# A minibinder against a Campylobacterales DUF11 protein

An arginine stands on a strand near the end of the target's chain, its long, positively charged side chain sharing the surface with both polar and hydrophobic residues. The target was a DUF11 domain-containing protein from Campylobacterales, and the sequence used may be just one domain of it.

Target sequence: MFKKIVMGMSLSFLFLSAQQPVKGISLTKTVFEEKTIWDKIHGAVQKVVPATKVNKNAILIYVNQVTNYSNQTKKNIVIDNPIPKGTVYIPKSARCEGGCQIYYSIDGGKSFKKQEELFVIYGTAKRVPNGSEYSHIKFVFPQLIPYKKVRMAFKSRVK

Starting binder, 64 residues: DDEDDDEFEEELERLMRQLYEARKAARRGEANAADDIFFVFMKILDLFERNGKDKFVLYLFIFI

Co-folded model of the target and the binder:
């Protein structure tokens, strides 16, 4: 029986700019496009496909995968994600597995704060940042036990 | 082998049902629905990767 096994060379593998990893840790990055289509039965529904050619206003989902290929627990694994140029972060879209902590920057990565501590100061008041003001998202995994795989994701919109 | 494909299809169907229910919960405003959508989506991605099908991913859920 002939099986069409798509080689493990997915589009995600081609998108990778491998960071210098912690020894025994692998980081993989994949980008999907979330499309809204009209379904006659359900109305507006979402369809998620690998990102290839994206147009203005496309919604992109960035998925990072971290795997511990070693037999040792790794601690304080930090994954820093610049918001891609030409896109706007979608607030409240960041998620992660495995007891992850999420931090955000609105100053080009100079400082990072938890969501509830993140404000834009103006005069004597403050406000919640809008999506265009986010510059980076940092995911922190306090620990990653041997052979564990965890994922994190966020969304942006192409300007 | 067809047996491997049957297991893949069965698990995918189960995960798609979970995703559908999480989307319904999100439309009702339930607090954990967005997290549930994320976790089920990650399980679907893992299923595709393990079975060498990562370029054929197609998902549906209700716009939130």
């Amino acid at each position: 029986m002939f099986k069409k096994i798509v080689m493990g060379m997915s589009l995600s593998f081609l998108f990778l700019s491998a960071q210098q990893p912690v020894k025994g840790i692998s980081l993989t990055k994949t980008v999907f496009e979330e499309k809204t289509i009209w379904d006659k039965i359900h109305g507006a529904v979402q369809k998620v496909v690998p990102a290839t050619k994206v147009n203005k206003n496309a919604i992109l989902i960035y998925v990072n995968q971290v795997t511990n290929y070693s037999n040792q627990t790794k601690k304080n694994i930090v994954i820093d994600n610049p918001i891609p140029k030409g896109t706007v972060y979608i607030p409240k879209s960041a998620r992660c597995e495995g007891g992850c902590q999420i931090y955000y920057s609105i100053d080009g990565g100079k400082s990072f704060k938890k969501q509830e501590e993140l404000f834009v100061i103006y005069g004597t008041a403050k406000r919640v940042p809008n999506g265009s003001e986010y510059s980076h998202i940092k995911f922190v995994f306090p620990q990653l036990i041997p052979y564990k795989k965890v994922r994190m994701a966020f969304k942006s919109r192409v300007k | 082998d067809d047996e491997d494909d049957d297991e893949f299809e069965e698990e995918l169907e189960r995960l798609m049902r979970q995703l559908y229910e999480a989307r319904k919960a999100a439309r009702r405003g339930e607090a954990n629905a967005a997290d549930d959508i994320f976790f089920v989506f990650m399980k679907i991605l893992d299923l595709f990767e393990r079975n060498g099908k990562d370029k054929f991913v197609l998902y549906l859920f209700i716009f939130i």

All structures and binding effects here were predicted, not measured, and may be mistaken. The starting binder had no reliable pose on the target. In each trial, a script made one mutation in the current lead, and the variant was compared with that lead.

## The binder's strand and the loop before it

Trial 1 made I62V in the binder's strand, and predicted binding was unchanged. Valine keeps isoleucine's branched, strand-friendly shape with one carbon fewer. Neither version settled into a reliable pose, so there were no contacts to compare, and the starting design remained the current lead.

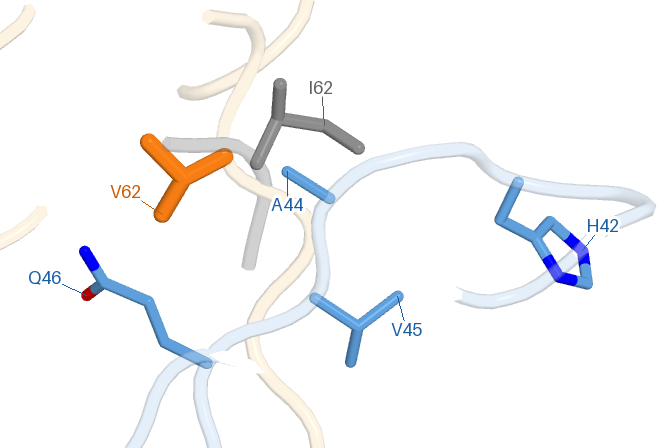
I62V near the target's H42, A44, V45 and Q46, with the old side chain in gray, the new one in orange and target residues in blue. Throughout, dashed lines are the polar contacts of just the one model drawn; a bond that most other predictions lack is treated as absent in the text.

Trial 2 changed the next strand position with F63R, and predicted binding improved. An aromatic ring gave way to a flexible, charged side chain. The binder now had a pose, but R63 made no consistent contact with the target, so its contacts did not explain the gain. Removing an exposed hydrophobic ring may have helped the strand settle. F63R was carried forward.

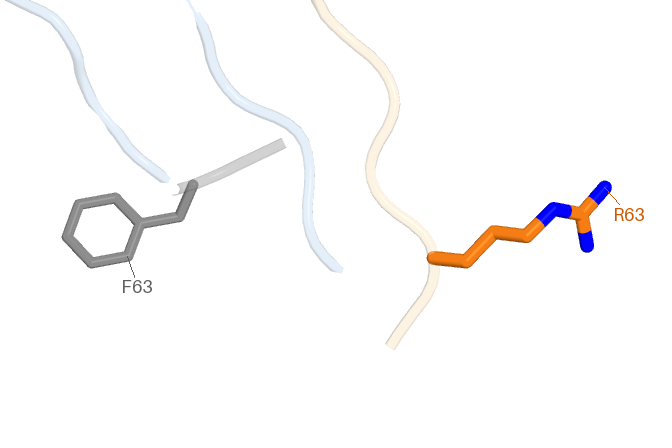
F63R with the two binders overlaid and no target residue near enough to draw.

In trial 3, K55Y in the binder's loop made the modelled interaction stronger. The lysine had made no lasting contact, whereas the tyrosine lay against the target's T30 and F32 and hydrogen-bonded to its R151. Tyrosine plausibly suits this spot because it offers a ring to the hydrophobic surface and a hydroxyl to the arginine.

Other contacts moved too. The binder's R23 came to rest on the target's Q46 and the binder's L45 on the target's R151, while the binder's F56 left the target's F32, V48 and P50. The gain may therefore reflect this wider rearrangement as well. K55Y joined the current lead.

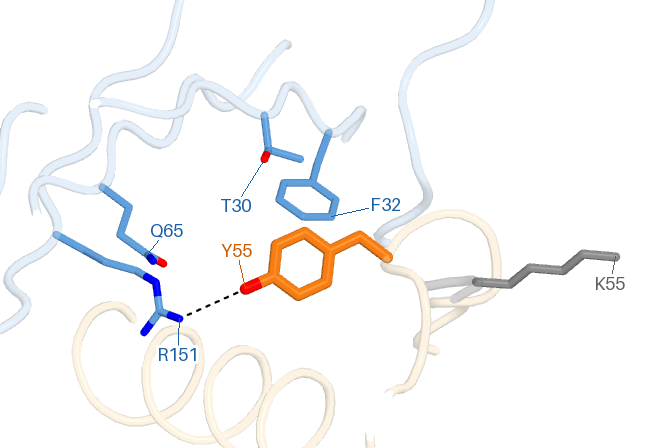
K55Y with the two binders overlaid, beside the target's T30, F32, Q65 and R151.

## The first helix

Trial 4 tested R27K in the binder's first helix, with no change in predicted affinity. Both side chains are long and positive, and neither engaged the target consistently. The current lead kept R27.

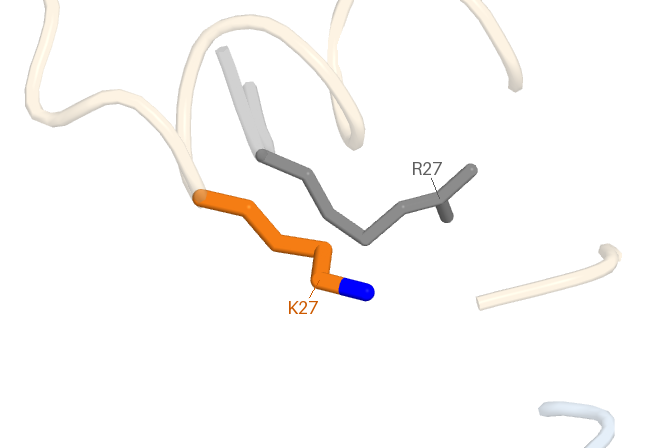
R27K, with no target residue close enough to be shown.

R23Y, one turn earlier in that helix, gave a better predicted binder in trial 5. The arginine had formed a salt bridge with the target's E34, and had both hydrogen-bonded to and leaned on the target's Q46. Tyrosine kept the packing against Q46 and reached E34 through a hydrogen bond instead. A stiffer ring may hold this arrangement more readily than a flexible arginine, enough to outweigh the lost charge pair. R23Y was retained.

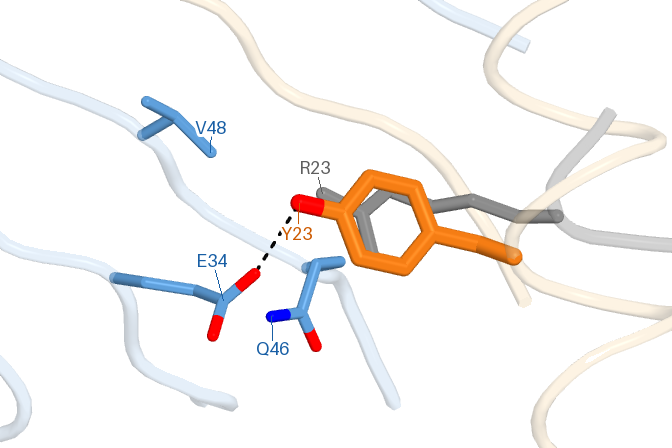
R23Y next to the target's E34, Q46 and V48.

## The second helix

Trial 6 introduced F41M in the binder's second helix, and predicted binding was sharply reduced. The phenylalanine had nestled against the target's F32 and V48, but with methionine the binder had no reliable pose. Since methionine is also hydrophobic, the patch seemed to need the breadth and rigidity of a ring. F41 stayed.

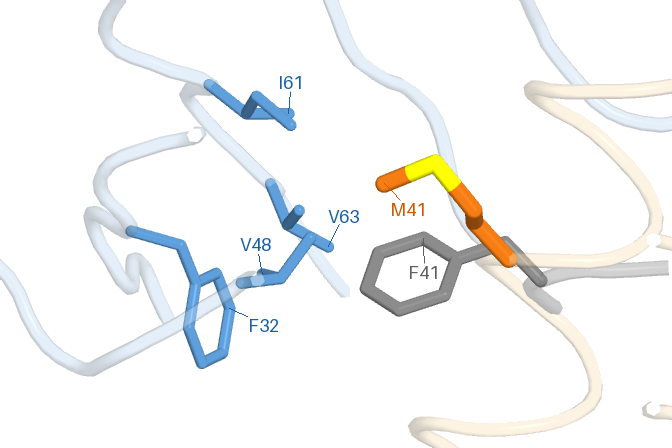
F41M among the target's F32, V48, I61 and V63.

With F38R in trial 7, the modelled interaction became much weaker. The binder's F38 had covered the target's loop residues R95, C96 and E97, along with A153 on a strand. The arginine variant could not be placed with confidence. Although the target's E97 offered an opposite charge, arginine probably fitted this surface less well and may have been repelled by R95. The mutation was dropped.

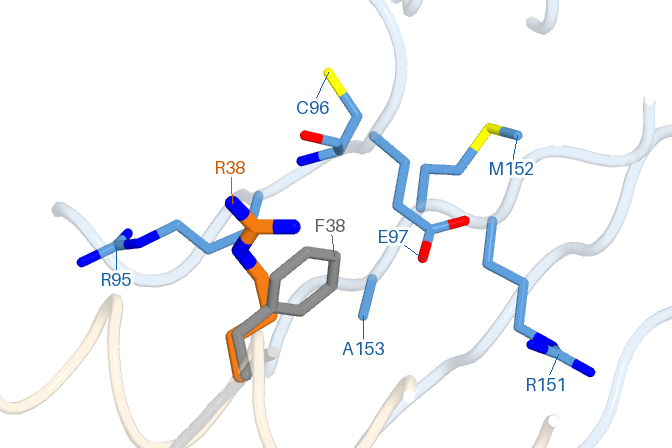
F38R with the two binders overlaid, by the target's R95, C96, E97 and A153.

Trial 8 made E49L, further along the same helix, and the variant ranked far lower. The binder's glutamate had formed salt bridges with the target's K149 and R151. Leucine is similar in size and favors helices, but it cannot pair with a charge, and the binder lost its defined pose. This suggested that the basic patch needed an acidic partner. The current lead kept E49.

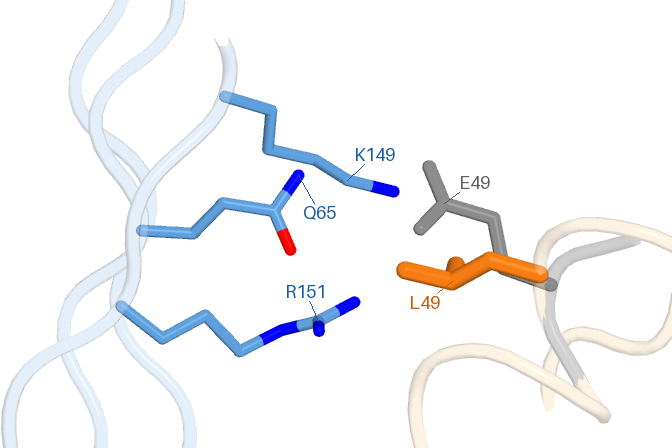
E49L with the two binders overlaid, near the target's Q65, K149 and R151.

## Across the helices and the strand

In trial 9, R17T in the binder's first helix left predicted binding unchanged. The arginine had rested against M1, the target's first residue, and the shorter threonine no longer touched the target consistently. That contact apparently contributed little. The mutation was not kept.

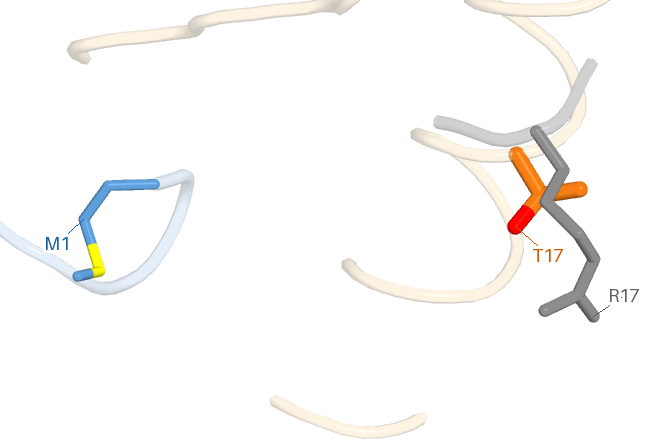
R17T near the target's M1.

Trial 10 placed F61M in the binder's strand, and predicted affinity stayed about level. Phenylalanine had lain across the target's V45 and K47, while methionine touched only V45. The same substitution had been very costly at binder position 41, but here a flexible hydrophobic side chain seemed sufficient. F61 remained in the current lead.

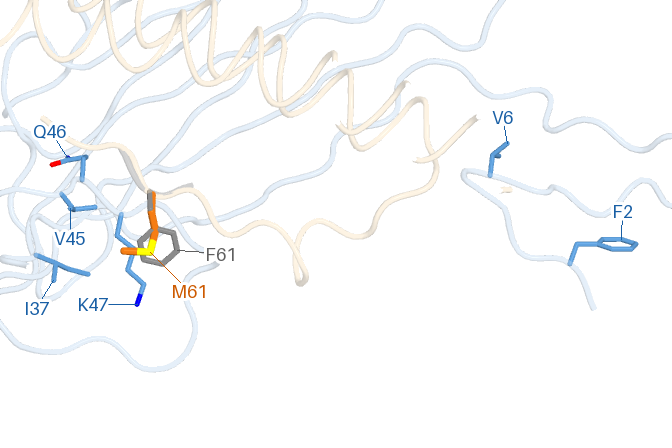
F61M beside the target's I37, V45, Q46 and K47.

M42K, in the binder's second helix, produced a far poorer predicted binder in trial 11. Methionine had packed against the target's E97 and R151, and with lysine no dependable pose emerged. The two side chains are similarly long and unbranched, so the likely problem was the charge, which would have sat beside the target's R151 in a partly enclosed space. M42 stayed.

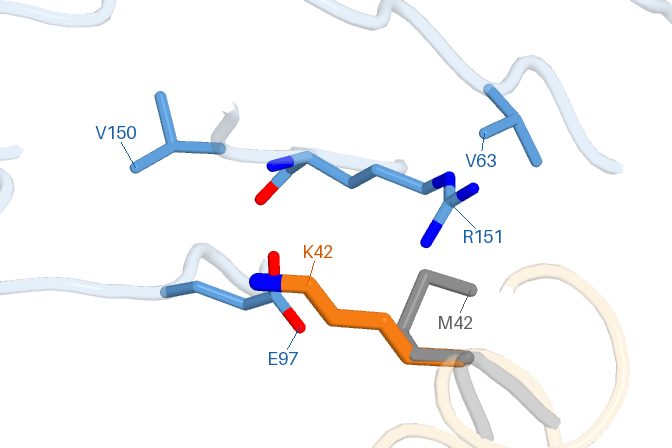
M42K with the two binders overlaid, near the target's V63, E97, V150 and R151.

Trial 12 reversed a charge in the binder's first helix with R17E, and the variant ranked about the same. The contact with the target's M1 disappeared, as it had with threonine, and the binder's M42 also came away from the target's E97. Neither loss seemed to matter. Position 17 had now tolerated positive, neutral and negative side chains, and R17 was left in place.

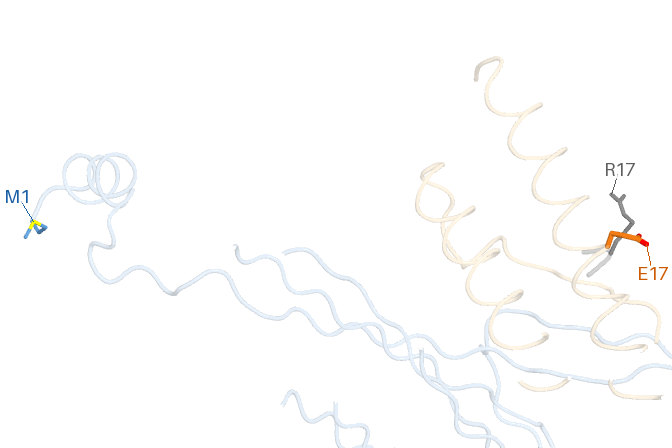
R17E near the target's M1.

Trial 13 made F48R in the binder's second helix, and predicted affinity was much lower. Neither side chain had a consistent contact with the target, so the interface did not account for the drop. One possibility is that the phenylalanine supported the binder's own fold, which a charged residue would disturb. The mutation was discarded.

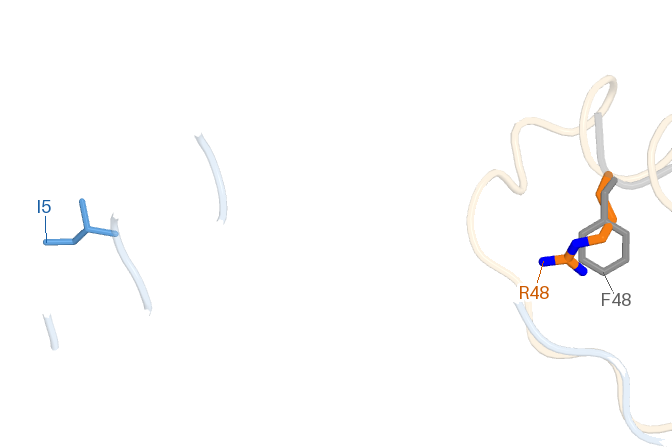
F48R with the target's I5.

## Near the target's H42 and M1

In trial 14, R63K in the binder's strand left the modelled interaction about as strong as before. By this stage the binder's R63 lay against the target's H42, and lysine did likewise. The binder's I64 also picked up a contact with the target's V45, without evident benefit. The current lead kept R63.

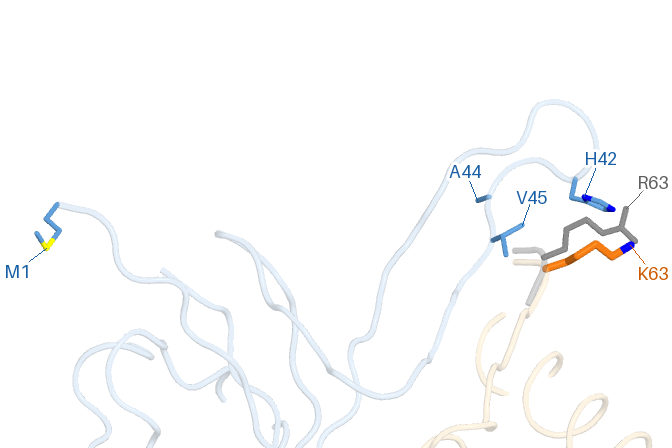
R63K near the target's H42, A44 and V45.

Trial 15 removed the charge at that position with R63M, and predicted binding was unchanged. Methionine also rested on the target's H42, so any of these long, flexible side chains appeared to serve. The earlier gain from F63R may thus have owed more to losing the ring than to adding a charge. R63 again stayed.

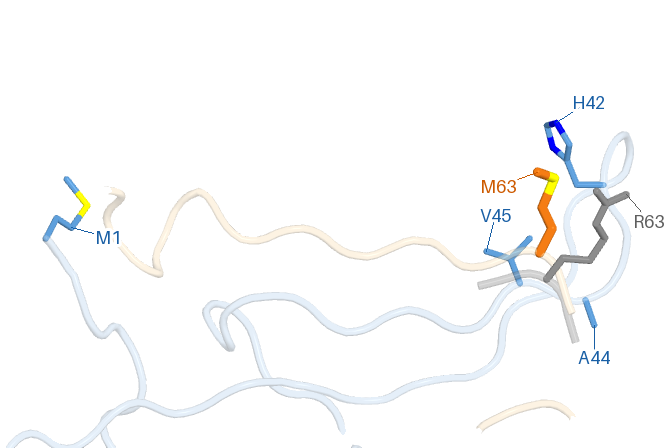
R63M near the target's H42, A44 and V45.

Trial 16 made Y20D in the binder's first helix, and predicted affinity was higher. Tyrosine had leaned on the target's M1, whereas aspartate had no regular partner on the target. The pose shifted, and the binder's M42 lost touch with the target's E97. These losses did not explain the gain, since similar ones had made no difference with R17E. Removing the bulky ring may have let the binder seat itself differently. Y20D was carried forward.

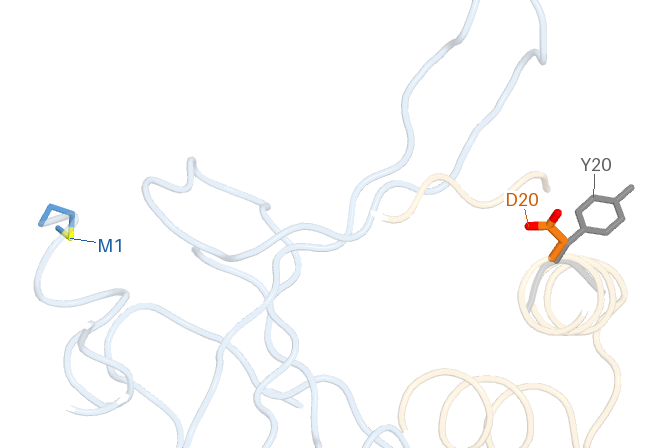
Y20D near the target's M1.

## The whole interface

The best design combined F63R, K55Y, R23Y and Y20D. It was a far better predicted binder than the starting design, and its interface was modelled with confidence.

Final binder: DDEDDDEFEEELERLMRQLDEAYKAARRGEANAADDIFFVFMKILDLFERNGKDYFVLYLFIRI

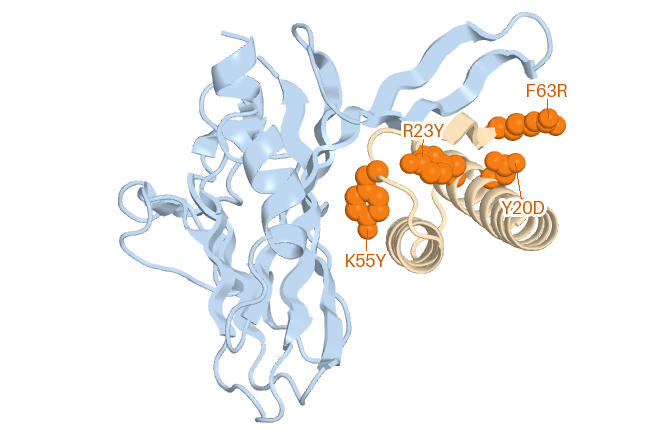
The final complex, with the target in pale blue, the binder in pale orange and the side chains that differ from the start as orange spheres.

The predictions favored a second helix that matched both the hydrophobic and the charged parts of the target. They called for aromatic rings at binder position 41, against the target's F32 and V48, and at position 38, against its R95–E97 loop and A153. The target's R151 was surrounded by the binder's uncharged M42 and L45, the hydroxyl of Y55, and the acidic D46 and E49, both of which also paired with the target's K149. The binder's D35 formed a salt bridge with the target's R95. Of these positions, 35, 45 and 46 were never varied.

Tyrosine was preferred at binder positions 55 and 23, where it could both pack and hydrogen-bond. The binder's strand ran alongside a target strand, with backbone hydrogen bonds from binder L60 to target V48 and from binder I62 to target Q46. Its side chains allowed some freedom: phenylalanine or methionine at 61, and arginine, lysine or methionine at 63. In the first helix, positions 17 and 27 tolerated the changes tried, and aspartate was favored over tyrosine at 20.

The changes to avoid, according to the predictions, were a positive charge at binder position 38 or 42, a flexible chain in place of the ring at 41, a hydrophobic residue in place of the acid at 49, and arginine in place of F48, even though that residue made no lasting contact with the target.